The target is a DUF4168 domain-containing protein: MKNIIFALFALGISLQQVQAASAEQYVQAVEKINENYQQDTRNFLKTLDPMQRGFTAAQQAGFCQILGKYANDLYQAADVNRAYLDKQYANITKKDVIAQVLSSKEMQMLKRYNVQCNLN

The starting binder is a nanobody of 126 residues: EVQLLESGGGLVQAGDSLRLSCAASGRTFFNIIPGWFRQAPGKEREFVAAIYWSGGSTYYADSVKGRFTISRDNAKNTVYLQMNSLKPEDTAIYYCAARGLFLLLPATRTSGYNYWGQGTQVTVSS

Folding the sequences together gives this model.
């Protein structure tokens, strides 16, 4: 439990996203998000037949869910930690983060195998 | 993992130009945002140039703005630093670096760069 502001509520205690105590802790949070994404994609790739030449519809849906979670986690980390961001990113949106995730070299390669994701 | 290898350094005279290259290898499912840093003897490593994630926008330290140009060839996984009008104060070891994630921190923040090359020496004599 790092950087959690303790709050008492009349109906109970809830966990909420809180700003990291430092920019270095924000970096660590993003690194954890990247590690989880890498693990999720490795686990997903293990489910593929080594001889298959693309994803089935169910496989594409599963991979797109992994990407959607990744983009959402990145956005939420940035949104809670806007104080540490470069000022040019002060108004960054989830759509901006999704566009960046989809622009990666790895994603451009997957488009050649007809893998496309509509993320919100 | 990402491995970075710089080349193109050397000894030149004030006013000369050099082009540094940084070849990236390895594979990852997240973006790598490349940048250049330099370190003169006895000084801390300082920011030189970076390409931002949104649309490939560039950012430069004030001391090099107008003289240096960062560029990227995604097909070759290579980042370039074109250095024009070199001055003796540009003498340093130049490091290619990359941000391995969507940190969105100021480009000058060294701790945001997870991948570093071994460096290439640039020496500018007067």
């Amino acid at each position: 439990m790092k950087n959690i502001i303790f709050a008492l509520f009349a109906l109970g205690i809830s966990l909420q996203q809180v700003q990291a105590a430092s920019a270095e802790q924000y970096v660590q949070a993003v690194e954890k998000i990247n590690e989880n994404y890498q693990q999720d994609t490795r686990n997903f790739l293990k489910t593929l037949d080594p001889m298959q030449r693309g994803f089935t519809a169910a496989q594409q849906a599963g991979f797109c869910q992994i990407l959607g979670k990744y983009a959402n986690d990145l956005y939420q980390a940035a949104d809670v930690n806007r104080a540490y961001l470069d000022k040019q990113y002060a108004n960054i949106t989830k759509k901006d983060v999704i566009a960046q995730v989809l622009s990666s070299k790895e994603m451009q390669m997957l488009k050649r195998y007809n893998v496309q994701c509509n993320l919100n | 993992e990402v491995q970075l290898l710089e080349s193109g350094g050397g000894l030149v005279q004030a006013g000369d130009s050099l082009r540094l290259s940084c070849a990236a290898s390895g594979r990852t499912f997240f973006n790598i945002i490349p940048g250049w840093f330099r370190q003169a003897p006895g000084k801390e490593r300082e920011f030189v140039a970076a390409i931002y994630w949104s649309g490939g926008s560039t950012y430069y330290a004030d001391s090099v703005k107008g003289r240096f140009t960062i560029s990227r060839d995604n097909a070759k996984n290579t980042v370039y630093l074109q250095m024009n009008s070199l001055k003796p104060e540009d003498t340093a070891i130049y490091y290619c670096a990359a941000r391995g994630l969507f940190l969105l921190l100021p480009a000058t923040r060294t701790s945001g760069y997870n991948y570093w090359g071994q460096g290439t020496q640039v020496t500018v004599s007067s």

The site is mostly helical, mixing greasy and polar side chains, with a loop running through target Leu85 to Ile92. The starting nanobody has no reliable placement on the target. Residues are numbered sequentially along each chain, not by an antibody scheme. All structures and outcomes here are a model's predictions, plausible but never checked by experiment.

## Position 111

S111I replaces a small polar serine in the binder's CDR3, which has no dependable contacts to begin with. For this variant, predicted association with the target is favored over the starting sequence.

The nanobody now settles into place, with Ile111 against target Ala23 and Glu24. The larger hydrocarbon side chain probably gives the loop a foothold on this helix. This variant becomes the parent sequence.

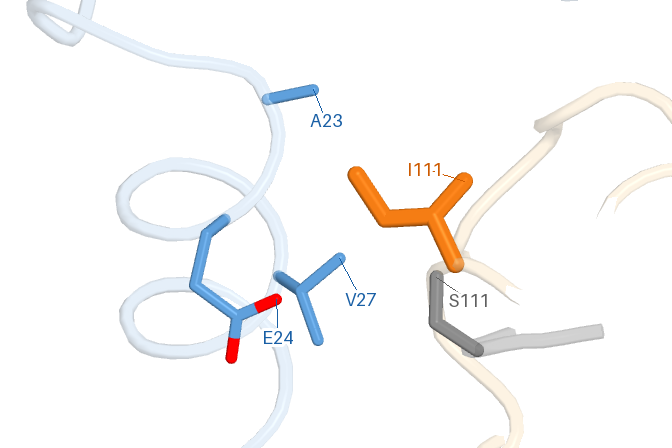
S111I near target Ala23, Glu24 and Val27, with the old side chain gray, the new one orange and target residues blue. In every panel, a dashed line is a polar contact in that particular model; the description keeps to bonds found in a majority of the models.

## Positions 102, 104 and 108

F102D, L104M and T108G all fall in CDR3. Binder Phe102 rests against target Tyr70, Leu74, Gln100 and Val101. Leu104 meets target Tyr89 and pairs backbones with Asp86, while Thr108 has no regular partner. With these swaps, the binder is expected to bind worse.

No convincing placement remains. Putting a charge in a largely greasy pocket is a plausible cause, though the swaps can't be separated.

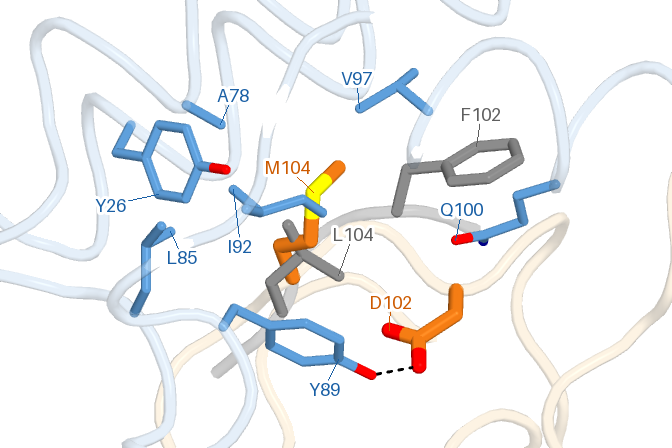
L104M and F102D, with target residues including Tyr26, Tyr89, Val97 and Gln100.

## Positions 103, 105 and 112

Next come L103V, L105M and G112N. Binder Leu103 covers target Val27 and Val30, and its backbone hydrogen-bonds to Tyr26. Leu105 lies against target Tyr26 and Tyr84, and Gly112 grazes Val27. This variant's modelled binding is far weaker than the parent sequence's.

The model cannot dock it reliably. Shortening one leucine, making the other more flexible and crowding the glycine's space could each disturb a close fit.

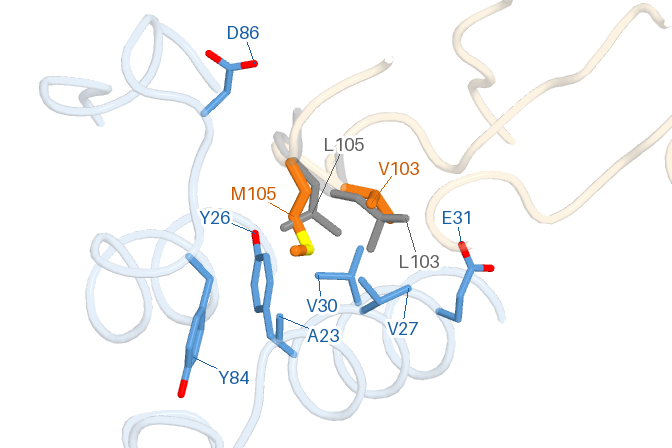
L105M and L103V, with target residues including Tyr26, Val27, Val30 and Tyr84.

## Positions 102 and 105

F102Q and L105N put amides in place of the binder's phenylalanine by target Leu74 and its leucine by Tyr26 and Tyr84. Modelling suggests much poorer binding.

The complex loses its defined arrangement. Buried amides need hydrogen-bond partners, and these mostly nonpolar surfaces likely offer too few.

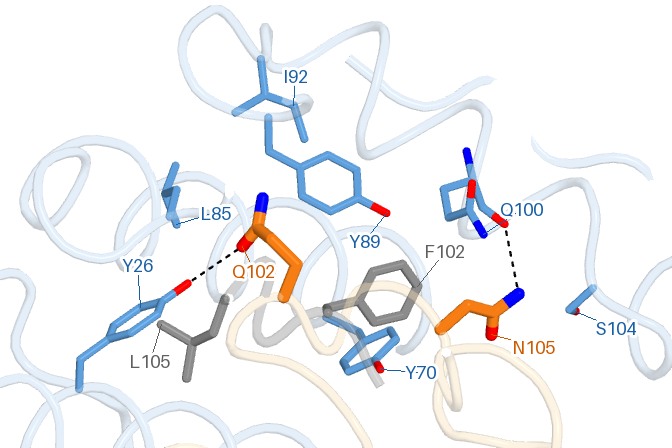
F102Q and L105N, with target residues including Tyr26, Tyr70 and Gln100.

## Positions 31 and 102

N31K changes a CDR1 asparagine that touches target Gln38, and F102H puts a smaller, polar ring in the pocket by target Leu74. Predicted binding is severely impaired.

Again there is no trustworthy placement. Histidine may be too polar for the pocket, but the new lysine could share the blame.

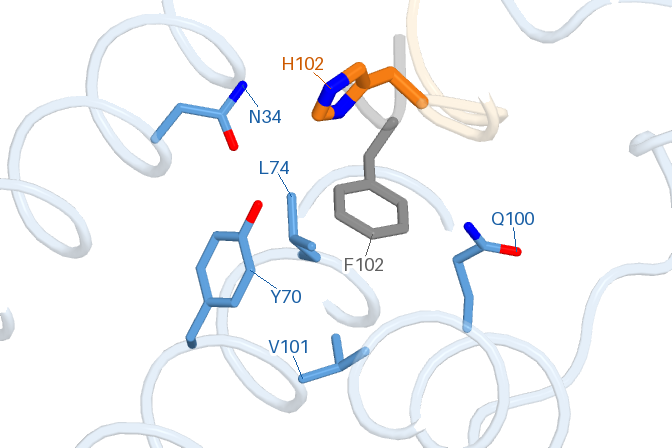
F102H, with target Asn34, Tyr70, Leu74, Gln100 and Val101.

## Position 102

F102I removes the binder ring that touches target Tyr70, Leu74, Gln100 and Val101, while keeping the position hydrophobic. Predicted association is disfavored relative to the parent sequence.

Ile102 keeps Leu74 and Gln100 but misses Tyr70 and Val101, and binder Leu104 picks up target Ile92. Being greasy is apparently not enough: the pocket seems to need phenylalanine's reach and flat shape.

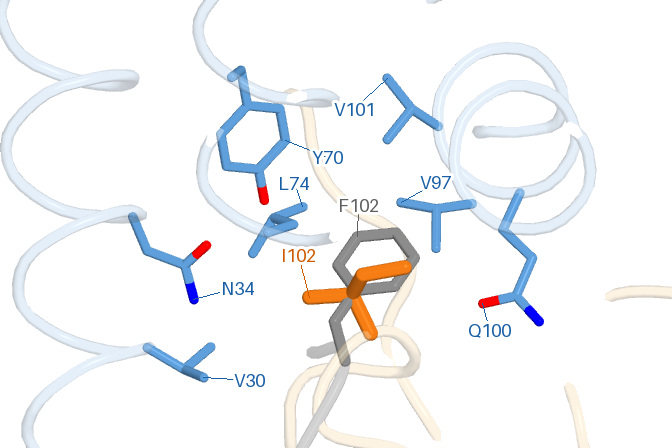
F102I, with target residues including Tyr70, Leu74, Gln100 and Val101.

## Position 54

S54A removes the hydroxyl from a CDR2 serine that has no consistent target contact. The binder is expected to bind about equally well.

Ala54 only brushes target Gln100, so little seems to be gained or lost. The parent sequence keeps its serine.

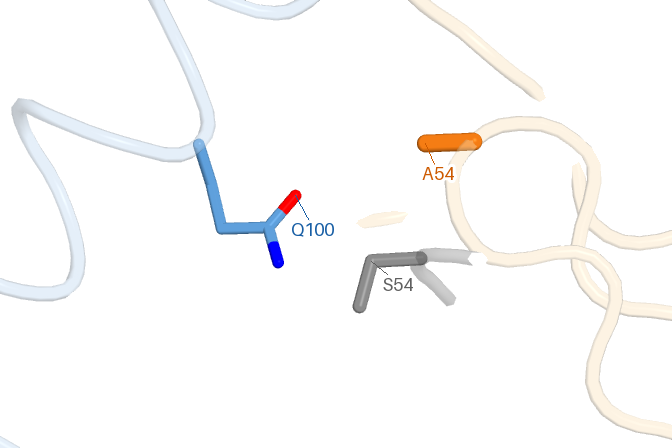
S54A beside target Gln100, with the old binder laid onto the new pose.

## Position 105

L105I moves the branch point of the binder side chain lying against target Tyr26 and Tyr84. This variant's computed binding is stronger than the parent sequence's.

Ile105 retains only Tyr26, so the contacts don't explain the gain. Branching next to the backbone may help hold the loop in shape. The swap is carried forward.

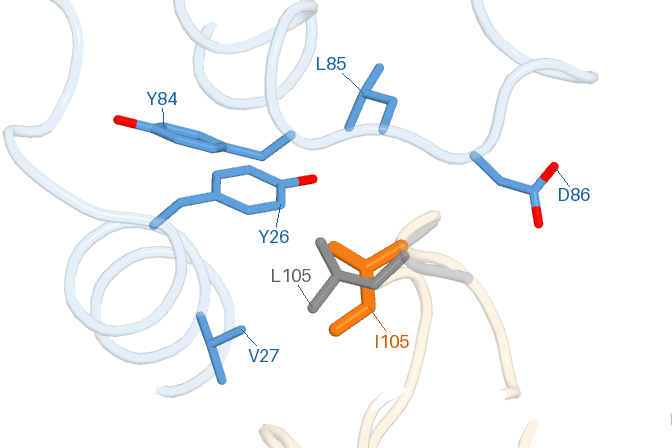
L105I, with target Tyr26, Val27, Tyr84, Leu85 and Asp86.

## Positions 30 and 52

F30S and Y52I remove two of the binder's rings. Phe30 in CDR1 leans on target Lys105, and Tyr52 in CDR2 hydrogen-bonds to target Tyr89. Modelling suggests better binding.

Ser30 hydrogen-bonds to target Glu106, while Ile52 just skims Tyr89. The new polar contact or the reduced bulk might be responsible, and neither swap can claim the credit alone. Both enter the parent sequence.

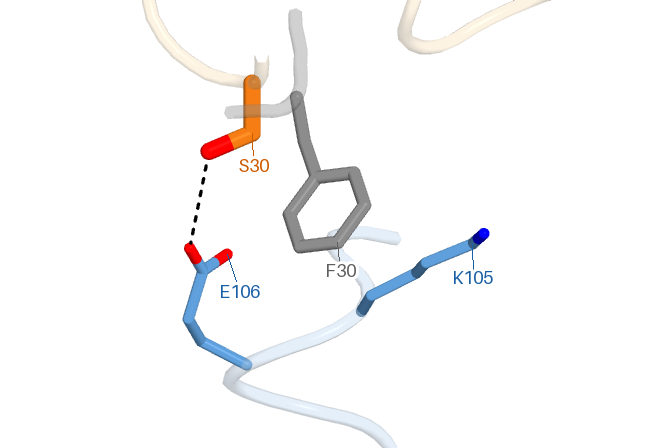
F30S, with target Lys105 and Glu106.

## Positions 30, 103 and 107

S30F restores phenylalanine, alongside L103I and A107P. Binder Ser30 hydrogen-bonds to target Glu106. Leu103 covers target Val27 and Val30 with a backbone bond to Tyr26, and Ala107 grazes Asp86. Predicted binding is improved.

Phe30 now lies somewhere new, against target Asn34 and Gln38. Its neighbor Phe29 gains target Tyr37 and Gln38, including a backbone hydrogen bond to the latter. Ile103 keeps the valines but not the Tyr26 bond, and Pro107 stays at the fringe of Asp86. Binder Leu101 loses a backbone bond to target Asn34, and Phe102 leaves Tyr70.

Seating CDR1 along this helix may outweigh those losses, and proline may stiffen CDR3. All three swaps are kept.

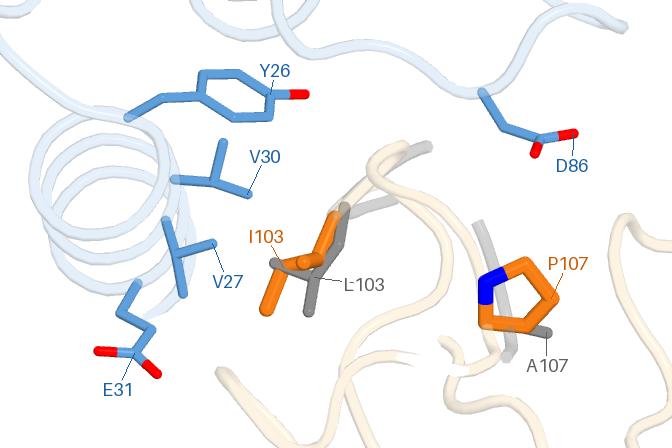
L103I and A107P, with target Tyr26, Val27, Val30, Glu31 and Asp86.

## Positions 102 and 104

F102Y adds a hydroxyl to the binder ring now among target Leu74, Val97, Gln100 and Val101. L104A trims the leucine that touches Tyr89 and pairs backbones with Asp86. Both old residues also hydrogen-bond to target Tyr26 through their backbones. Predicted association is strongly disfavored relative to the parent sequence.

Tyr102 touches Tyr70, Leu74 and Val101, and Ala104 meets Leu85 and Tyr89 while keeping the Asp86 pairing. The Tyr26 bonds vanish, however, and binder Phe29 and Phe30 lose target Gln38 and Asn34, respectively. A changed fit in CDR3 seems to unsettle CDR1 too.

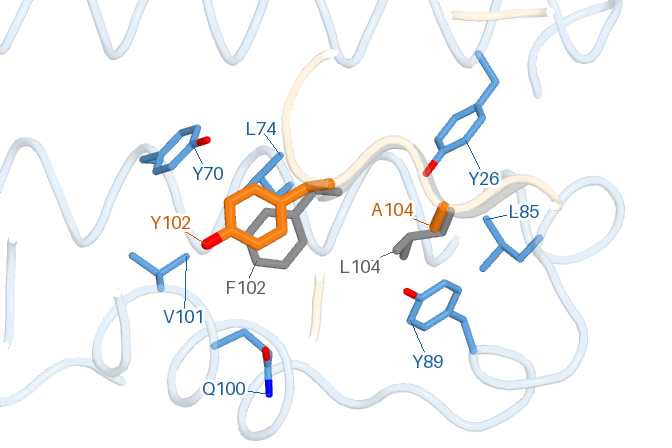
F102Y and L104A, with target residues including Tyr26, Tyr70, Leu74 and Tyr89.

## Positions 30, 52 and 59

This variant combines F30V, I52S and Y59N. Binder Phe30 lies against target Asn34 and Gln38, Ile52 against Gln88, and Tyr59 both touches and hydrogen-bonds to Asp86 and Gln88. With these swaps, the binder is expected to bind far worse.

Val30 merely brushes target Glu106, and Ser52 and Asn59 find no lasting partners. Binder Phe29 also loses target Gln38, and Ser54 loses a backbone bond to Gln100. The smaller side chains probably cannot span the gap.

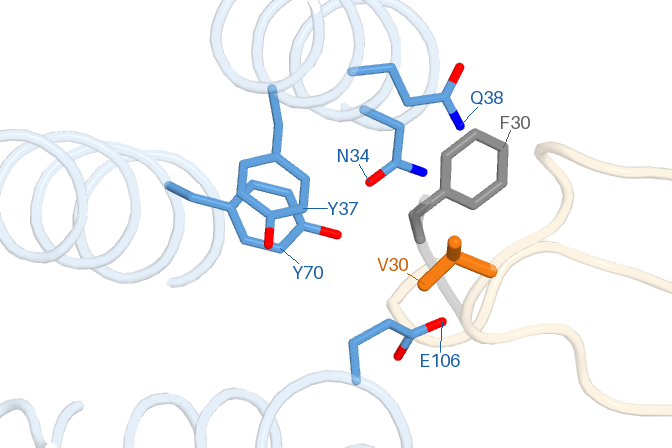
F30V, with target residues including Asn34, Gln38 and Glu106.

## Positions 29 and 54

F29H and S54N change CDR1 and CDR2 together. Binder Phe29 contacts target Tyr37, Gln38, Thr41 and Leu45, with a backbone bond to Gln38, and Ser54 now hydrogen-bonds to Gln100. This variant's modelled binding is weaker than the parent sequence's.

His29 has no stable contact, and Asn54 only skims target Gln100, Ser103 and Ser104. Histidine likely suits the partly greasy helix face less well, though the lost serine bonds may also matter.

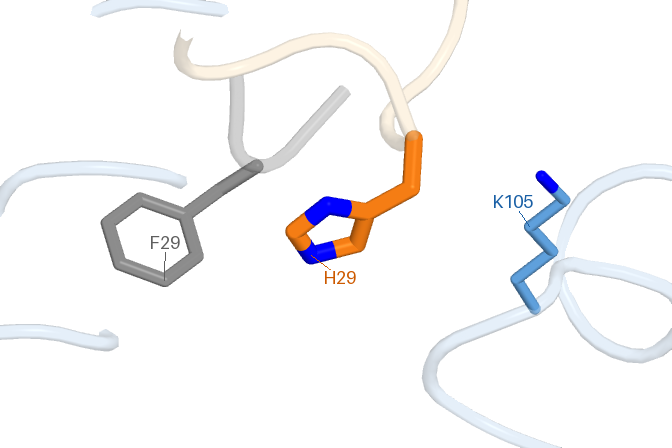
F29H and target Lys105, with the old binder laid onto the new pose.

## Position 30

F30T replaces the binder ring against target Asn34 and Gln38 with a small polar side chain. Modelling suggests poorer binding.

Thr30 makes only glancing contact with target Glu106, and binder Phe29 loses Tyr37 and Gln38. The ring at 30 appears to help seat its neighbor. Serine was acceptable here earlier, but that was before CDR1 had made these contacts.

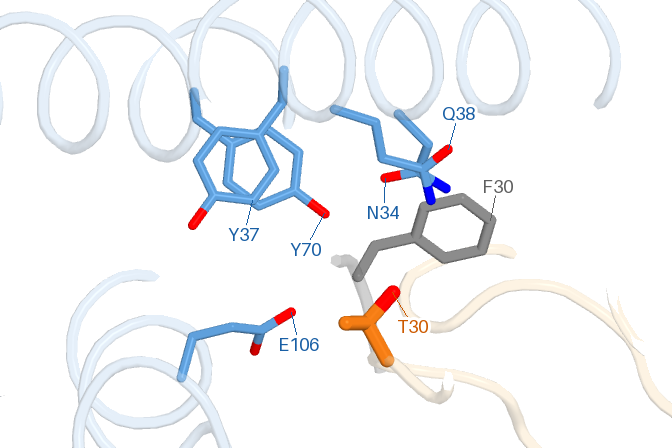
F30T, with target residues including Asn34, Tyr37, Gln38 and Glu106.

## Position 52

I52N puts an amide in place of the binder isoleucine resting on target Gln88. Predicted binding is badly impaired.

Asn52 keeps that contact and even adds a hydrogen bond, yet binder Phe29 loses target Tyr37 and Gln38. The local contacts don't explain this. Perhaps a bulkier, less polar residue here supports the surrounding loops.

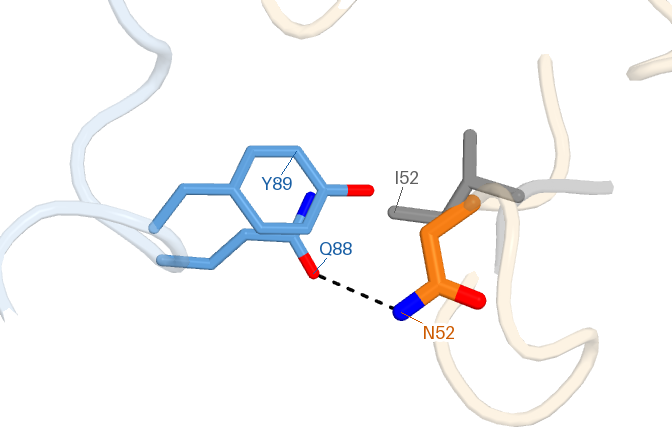
I52N, with target Gln88 and Tyr89.

## What the target wants

The best design carries Y52I, L103I, L105I, A107P and S111I. It has a confidently modelled interface and is predicted to bind far better than the start: EVQLLESGGGLVQAGDSLRLSCAASGRTFFNIIPGWFRQAPGKEREFVAAIIWSGGSTYYADSVKGRFTISRDNAKNTVYLQMNSLKPEDTAIYYCAARGLFILIPPTRTIGYNYWGQGTQVTVSS

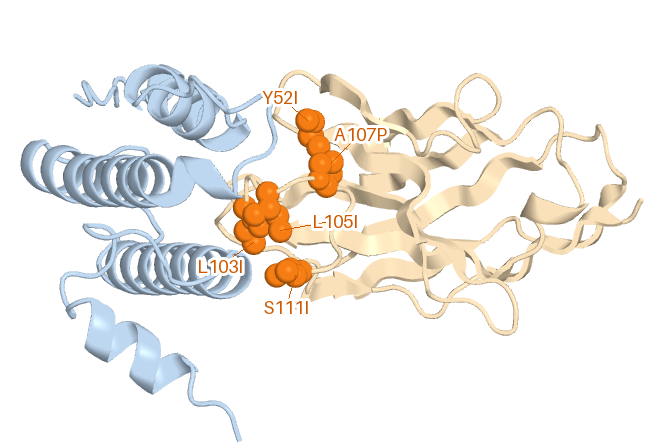
The whole final complex, with the target pale blue, the binder pale orange and side chains that differ from the start as orange spheres.

The predictions favor a hydrophobic CDR3. They prefer phenylalanine at binder position 102, among target Leu74, Val97 and Val101, and isoleucines at 103, 105 and 111 along the helix bearing Tyr26 and Val27. Binder Leu104 meets target Tyr89, while CDR3's backbone hydrogen-bonds to Tyr26 and Asp86. Binder Asn114 adds a bond to target Glu31.

In CDR1, they favor phenylalanines at 29 and 30 against the target helix from Asn34 to Leu45. In CDR2, they favor isoleucine at 52, with Tyr59 hydrogen-bonding to target Asp86 and Gln88. Binder Ser54 bonds to target Gln100, and Trp53, never varied, lies against Tyr89, Ile92 and Gln100.

The model disfavors every replacement tried for binder Phe102, although only isoleucine was tried alone. It also disfavors a small residue at 30 once CDR1 is seated, and asparagine at 52, where a new hydrogen bond does not make up for the fit lost elsewhere.